The surface in play is a patch of helices and loops, mixing charged and hydrophobic side chains, on an HNH endonuclease signature motif containing protein from Peptostreptococcus porci. The binder is a nanobody, numbered sequentially along its chain. Structures and effects on binding all come from computation, not experiment.

Target sequence: MDNKTLQKLINWTREGKTYRCYQLNQWRGKNGIRNQALARDRYECQDCAKLGKYSKAVEVHHIKELKTHPHLFLNLDNVVCLCKECHNKRHDRDQRGGSKKIKKFENIERW

Starting nanobody: DVQLVESGGGLVQAGGSLRLSCAASGFTFSLYLMYWGRQAPGKGREWVSGINDDGSDTAYASSVKGRFTISRDNAKNTLYLQMNNLKPEDTALYYCVKPRFIDDVIPRDTDRFYYWGQGTQVTVSS

Backbone model:
Amino acid sequence: MDNKTLQKLINWTREGKTYRCYQLNQWRGKNGIRNQALARDRYECQDCAKLGKYSKAVEVHHIKELKTHPHLFLNLDNVVCLCKECHNKRHDRDQRGGSKKIKKFENIERW
Amino acid sequence: DVQLVESGGGLVQAGGSLRLSCAASGFTFSLYLMYWGRQAPGKGREWVSGINDDGSDTAYASSVKGRFTISRDNAKNTLYLQMNNLKPEDTALYYCVKPRFIDDVIPRDTDRFYYWGQGTQVTVSS
Repeated sequence: MDNKTLQKLINWTREGKTYRCYQLNQWRGKNGIRNQALARDRYECQDCAKLGKYSKAVEVHHIKELKTHPHLFLNLDNVVCLCKECHNKRHDRDQRGGSKKIKKFENIERW
Repeated sequence: DVQLVESGGGLVQAGGSLRLSCAASGFTFSLYLMYWGRQAPGKGREWVSGINDDGSDTAYASSVKGRFTISRDNAKNTLYLQMNNLKPEDTALYYCVKPRFIDDVIPRDTDRFYYWGQGTQVTVSS
């Protein structure tokens, strides 16, 4: 991402105009991040896939949000494709806050 | 493509030390929680240690806690495992492990959702 685009993302987020970020060609265009993420994830919900289930992806979700990580908005590693149900579950979980901690490994020592 | 290349293994006497390295490429390393795993001869894969994206939080299996130290250098895209006071039961093939998603914390399913390197052999003689 060039510095010009990053500055636009920062300014629009500060102005409460985040919808403009999602209108960028680099996001929604034919070769944009949204279409790249869908192709990478084979149009399948990745949270359902972890459970051995199939569901069609309808959302491309930012894992680190735009407000705090504008430099990651167009980073393919920062997106995951989800069905509507799983997207809503992640949204509710993320609204409750809290960083994930490695210490959860203490209950699972085998792979 | 994702690549994880482990190095630094070898033959060492009990009580000795080794430092493992994992060179990562094909992804934005600094975004990911990273892990070390191992597999001893004739046994299943075992979780060893994990580290969060900026290195501020770490965790260890009880069998290695106090002896092993996980660290990372995000500028060099490199994960490390300092292994001290090595024991014969630490003999294993050691793997660098990357989750599929940057917010994955606990590995529950090894091959579908995690990337594993080729491994580096650690052999501890008594």

The starting sequence is the first working design. Mutations are always in the binder.

The first variant carries D57M, F101D and P107W. Asp57 grazes target Lys103, Phe101 rests on target Gln46, Lys50 and Val80, and Pro107 lies against target Trp111. If these are introduced, the predicted verdict for binding is severe impairment. No reliable placement emerges. Replacing a packed aromatic ring with a charge is one plausible cause.

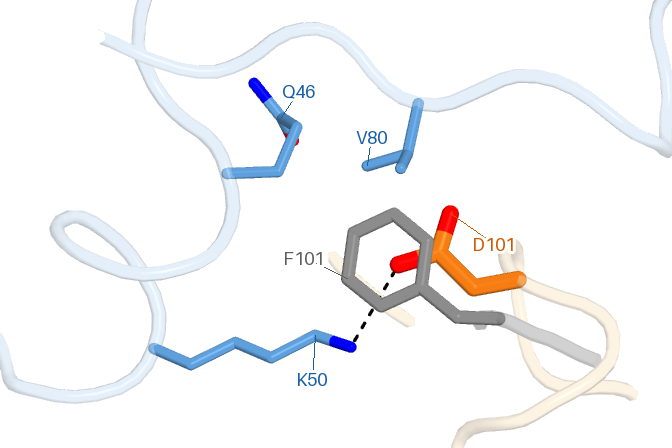
F101D with target Gln46, Lys50 and Val80, showing the old side chain in gray, the new in orange and target residues in blue. Each close-up shows one of several predicted models, with close polar atoms joined by dashes; the text follows the consensus of the predictions, so the two can differ.

Next come D53Y and R112K. Asp53 has no lasting contact, while Arg112 hydrogen-bonds to the backbone of target Ala49. This variant is predicted to bind far less strongly than the working design. Its position on the target is unresolved, so contacts cannot explain the loss.

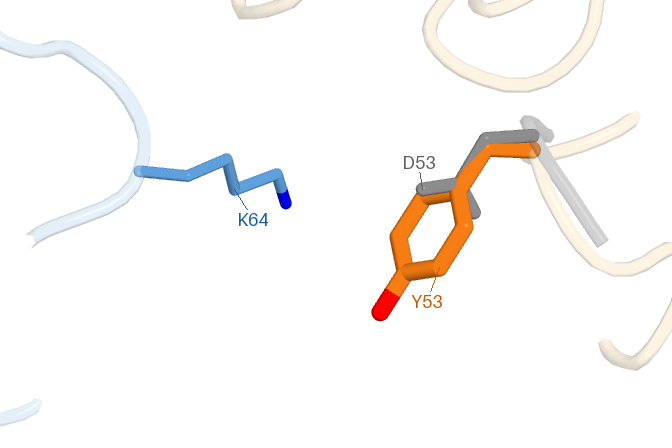
D53Y with target Lys64.

Y32F, L33W and T58D follow. Tyr32 packs against and hydrogen-bonds to target Asp77, Leu33 touches target Ile102, and Thr58 has no steady partner. In this model, the mutations appear to leave the binder better at binding the target. Phe32 keeps the packing without the hydrogen bond, Trp33 spreads across target Lys103, Lys104 and Phe105, and Asp58 brushes Phe105. Binder Asp57 now meets Lys104 and hydrogen-bonds to the Phe105 backbone. The broad indole may suit the lysines' aliphatic stems, though its share of the gain is not isolated. All three mutations enter the working design.

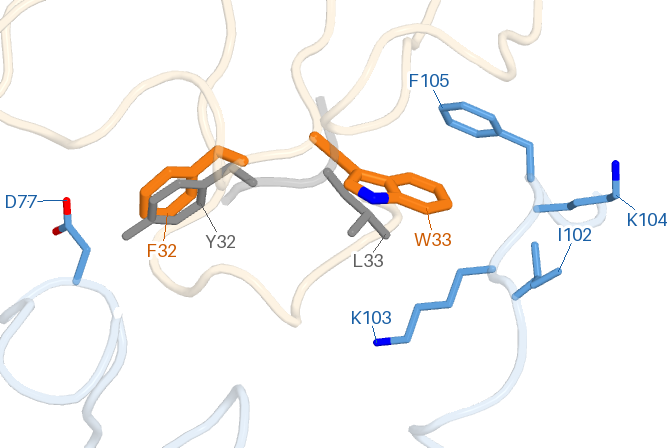
L33W and Y32F with target Asp77, Ile102, Lys103, Lys104 and Phe105.

The next variant combines F27N, F32N and P107T. Phe27 skims target Asp77, Phe32 leans on it, and Pro107 sits on target Trp111. With these introduced, the computed verdict is severe impairment. The binder shifts: Asn27 hydrogen-bonds to target Asn75, but Asn32 has no stable partner and Thr107 only grazes target Lys50 and Glu106. Binder Thr28 loses hydrogen bonds and Leu31 leaves target Leu72, suggesting that CDR1 has lost its seat.

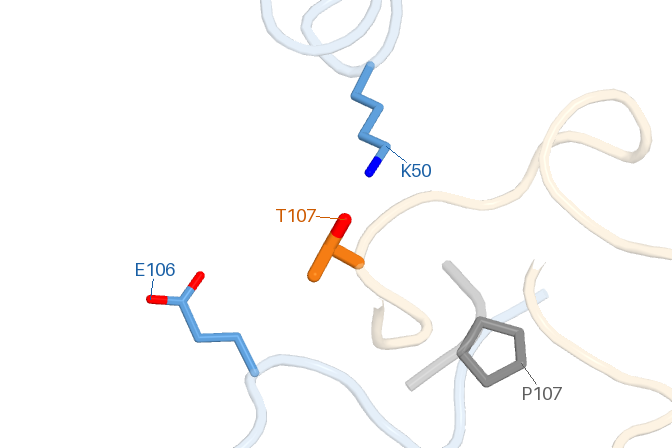
P107T with target Lys50 and Glu106, the old binder overlaid on the new pose.

L31G, G50I and F113A are tried together. Leu31 contacts target Leu72, Gly50 lies just within reach of target Phe105, and Phe113 covers target Ala49 and Lys50. The variant is expected to bind much less strongly than the working design. No dependable complex is modelled. Stripping away two hydrophobic side chains could account for this, as could crowding at position 50.

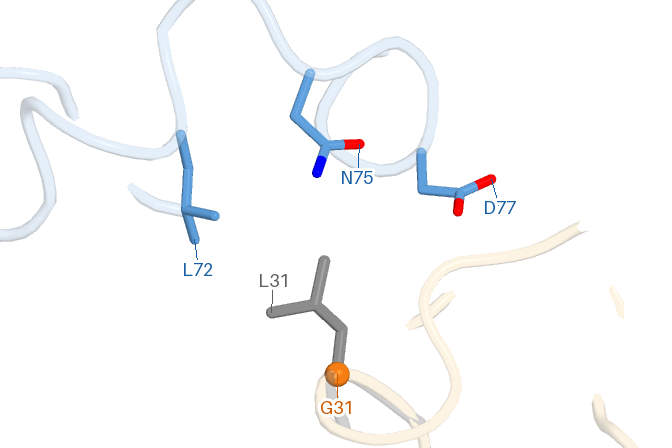
L31G with target Leu72, Asn75 and Asp77, the variant overlaid on the earlier pose.

Then come W33Y, I102F and R108Y. Trp33 lies along target Lys103 to Phe105, binder Ile102 nestles among target Ile63, Lys64 and Asn78, and Arg108 brushes target Trp111. In this model, they appear to leave the binder far worse at binding. In a shifted pose, Tyr33 rests on target Ile102, Phe102 retains only Ile63, and Tyr108 reaches target Lys50, Leu51 and Gly52. Binder Asp57 loses its hold on target Lys104 and Phe105. The new rings seem to fit the original sites poorly.

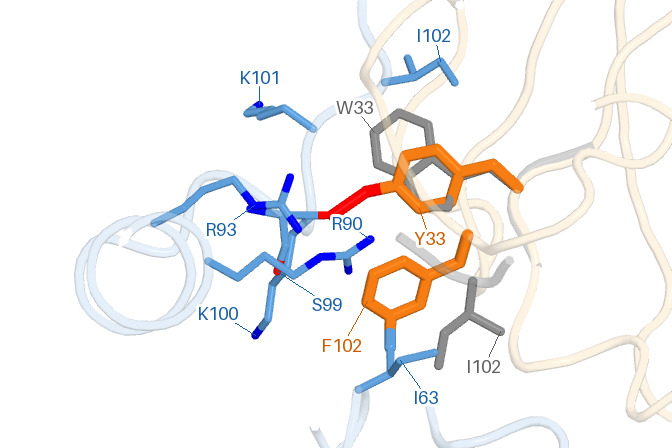
W33Y and I102F with target Ile63, Arg90, Arg93 and Ser99 to Ile102, the old binder overlaid on the new pose.

I51T and D109I alter a residue that skims target Phe105 and one with no lasting contact. If they are introduced, the predicted verdict is improvement. Thr51 still only skims Phe105 and Ile109 finds no partner, so the contacts do not explain the gain. Both join the working design.

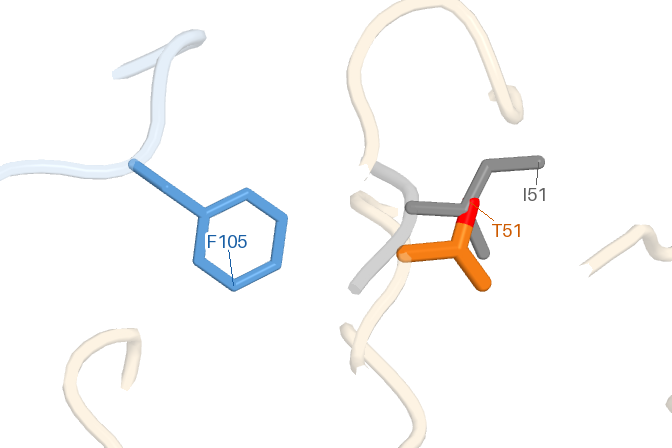
I51T with target Phe105.

The following variant has D58T, V105F and P107L. Asp58 grazes target Phe105, Val105 grazes target Ile102 and Phe105, and Pro107 contacts target Trp111. It is predicted to bind far less strongly than the working design. The binder moves, with Leu107 on target Phe105, while Thr58 and the binder's new Phe105 make only glancing contacts. Trp33 and Asp57 slide toward target Lys101 and Ile102, suggesting a less favorable register along this loop.

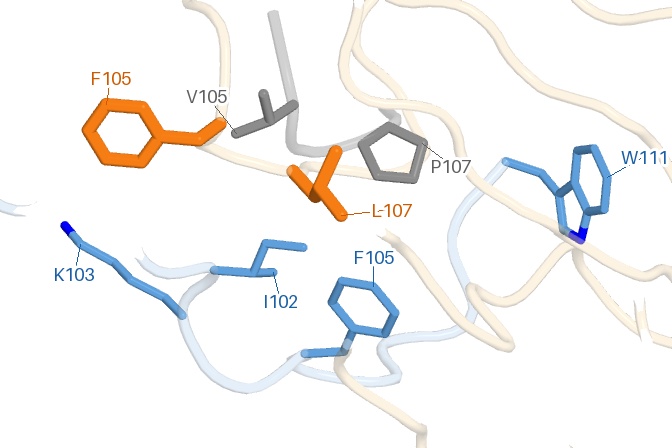
V105F and P107L with target Ile102, Lys103, Phe105 and Trp111.

L31F, D103Y and F113L come next. Leu31 touches target Leu72, Asp103 contacts target Ile63 and forms a salt bridge with Arg90, and Phe113 rests on target Ala49 and Lys50. In this model, the binder appears much worse at binding. It cannot be placed reliably. Tyrosine cannot supply the charge that pairs with Arg90, which may contribute.

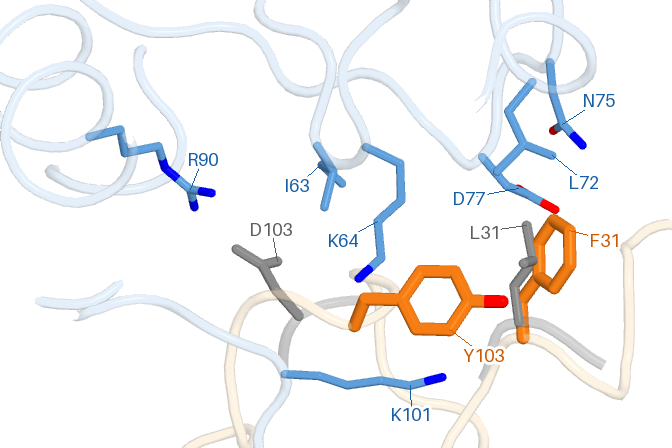
D103Y and L31F with nearby target residues including Ile63, Leu72 and Arg90.

W33I and P107I replace the indole spanning target Ile102 to Phe105 and the proline on target Trp111. With both introduced, the computed verdict is severe impairment. Ile107 still contacts Trp111, but Ile33 reaches only Phe105. Lost coverage of the loop is the likelier cause, although proline's rigidity may also matter.

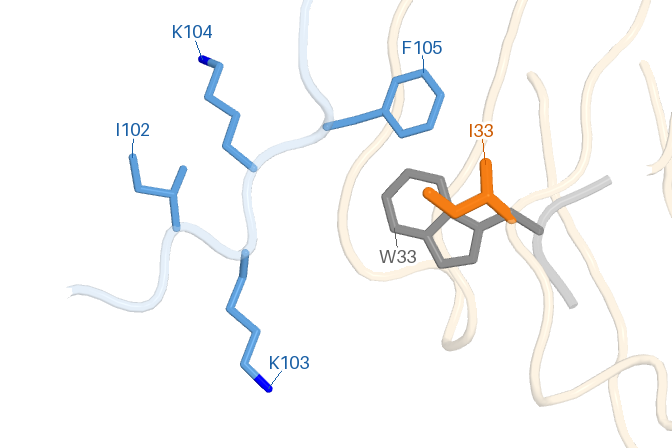
W33I with target Ile102, Lys103, Lys104 and Phe105.

Another variant combines W33Y, D57S and D103E. Trp33 spans target Ile102 to Phe105, Asp57 holds target Lys104 and the Phe105 backbone, and Asp103 meets target Ile63 and Arg90. It is expected to bind far less strongly than the working design. The pose changes, taking Tyr33 and Ser57 toward target Lys100 to Ile102. Glu103 keeps Ile63 but lacks the salt bridge, so negative charge alone seems not to secure that pairing.

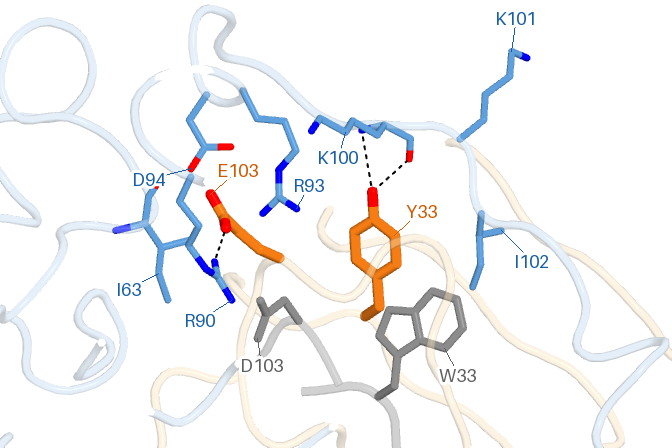
W33Y and D103E with nearby target residues including Ile63, Arg90, Lys100 and Ile102.

G50E, S56G and D58Y follow. Gly50 and Asp58 lightly touch target Phe105, and Ser56 has no steady contact. In this model, they appear to leave the binder far worse at binding. The binder repositions, with Glu50 pairing with target Arg110, Tyr58 grazing target Lys104 and Gly56 still free. Binder Trp33 loses target Lys103 and Lys104, and Tyr35 loses Phe105. The new salt bridge apparently cannot repay that packing.

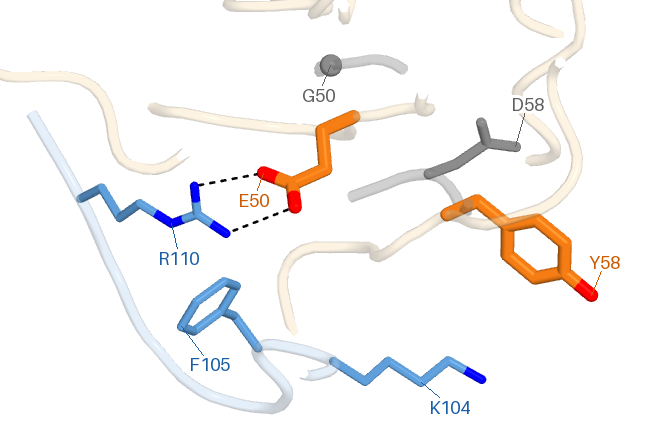
G50E and D58Y with target Lys104, Phe105 and Arg110.

F32Y, W33S and F101P act on three aromatics: Phe32 on target Asp77, Trp33 on target Ile102 to Phe105, and Phe101 on target Gln46 and Val80. If they are introduced, the predicted verdict is severe impairment. No trustworthy arrangement results. Tyr32 was accommodated at the start, so losing the other two rings is the more probable cause.

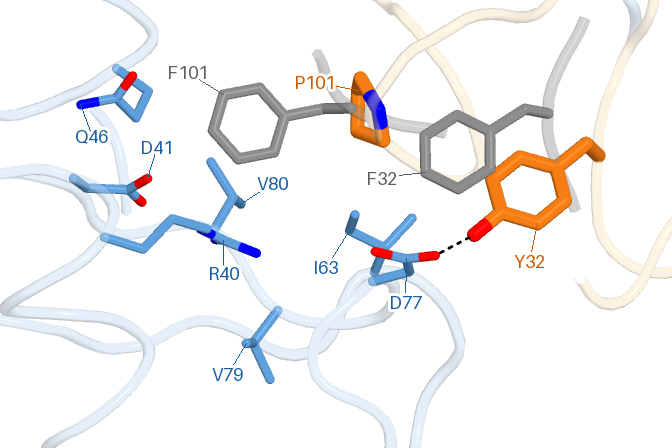
F101P and F32Y with nearby target residues including Gln46, Asp77 and Val80.

Next are Y35H, N52L and D57E. Tyr35 rests on target Phe105, Asn52 hydrogen-bonds to the target Lys103 backbone, and Asp57 engages target Lys104 and the Phe105 backbone. The variant is predicted to bind less strongly than the working design. His35 touches target Phe105 and Trp111, Leu52 touches Phe105, and Glu57 keeps Lys104. Both backbone hydrogen bonds disappear, and the added packing seems not to compensate.

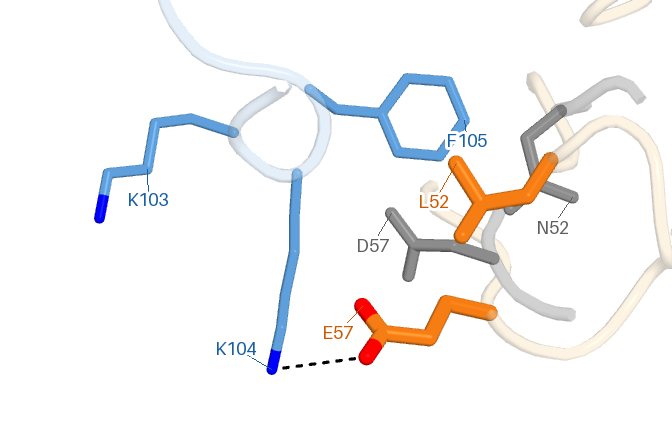
D57E and N52L with target Lys103, Lys104 and Phe105.

G50P and F113W change the glycine beside target Phe105 and the ring on target Ala49 and Lys50. In this model, they appear to leave the binder worse at binding. Trp113 keeps the same partners, and Pro50 contacts target Ile102 and Phe105. The pose shifts, however, and Trp33 comes off target Lys103 to Phe105, perhaps because filling position 50 displaces the loop.

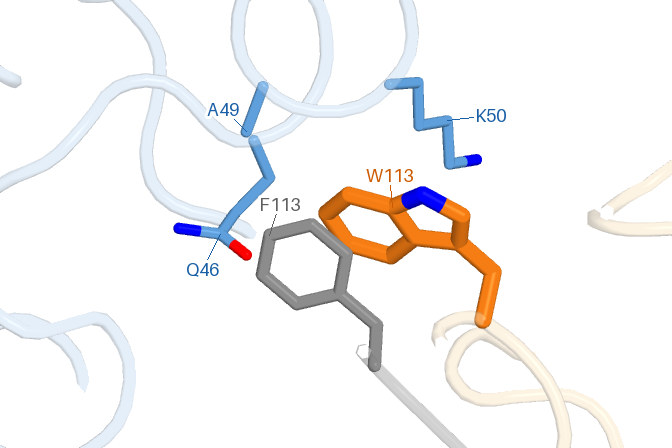
F113W with target Gln46, Ala49 and Lys50.

T28I, D57R and P107Y are then combined. Thr28 hydrogen-bonds to target Asn75 and Asp77, Asp57 holds target Lys104 and the Phe105 backbone, and Pro107 lies on target Trp111. With these introduced, the computed verdict is severe impairment. Ile28 only brushes Asn75, Arg57 touches Phe105 without the hydrogen bond, and Tyr107 skims target Arg110 and Trp111. Binder Asp103 trades target Arg90 for Lys64. Lost hydrogen bonds and a positive charge beside a lysine-rich loop are plausible causes.

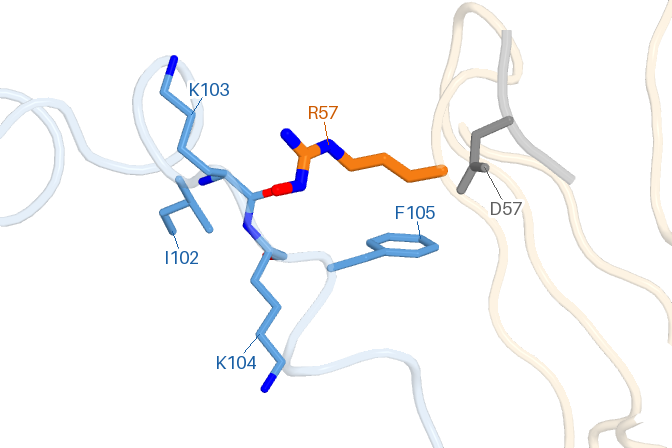
D57R with target Ile102, Lys103, Lys104 and Phe105.

The best design overall carries Y32F, L33W, I51T, T58D and D109I. It is predicted to bind far better than the start, with moderate confidence in the modelled interface.

Final sequence: DVQLVESGGGLVQAGGSLRLSCAASGFTFSLFWMYWGRQAPGKGREWVSGTNDDGSDDAYASSVKGRFTISRDNAKNTLYLQMNNLKPEDTALYYCVKPRFIDDVIPRITDRFYYWGQGTQVTVSS

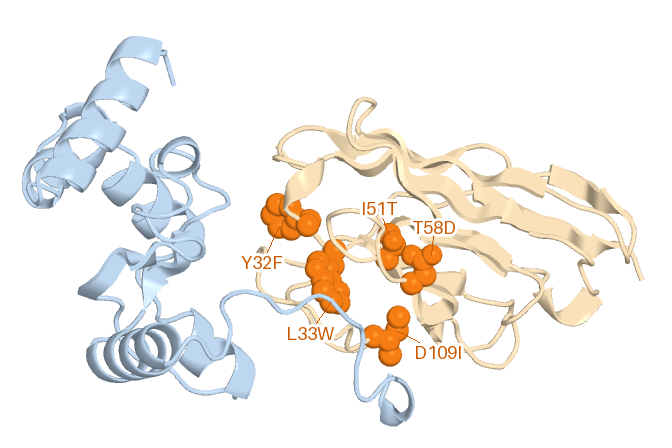
The final complex, with the target in pale blue, the binder in pale orange and side chains that differ from the start as orange spheres.

Since mutations came in groups, preferences at single positions are inferences. Along the target's Ile102 to Phe105 loop, the predictions favor a broad aromatic at binder position 33, short polar side chains at 52 and 57 that bond to the backbone, an acidic Asp54 against target Lys103, and glycine at 50. Binder Tyr35 and Ala59 help cover target Phe105, while Trp47, Ile106 and Pro107 surround target Trp111.

Elsewhere they favor hydrogen bonding from binder Thr28 to target Asn75 and Asp77, Leu31 against target Leu72, and a ring at 32. In CDR3, hydrophobic Phe101, Ile102 and Phe113 provide packing, while Arg100, Asp103 and Asp104 pair with target Asp41, Arg90 and Lys50, respectively. The predictions argue against shrinking Trp33, removing the ring at 101, filling position 50, replacing Asp57, Asp103 or Pro107, and gaining new contacts at the cost of the binder's register on the lysine-rich loop.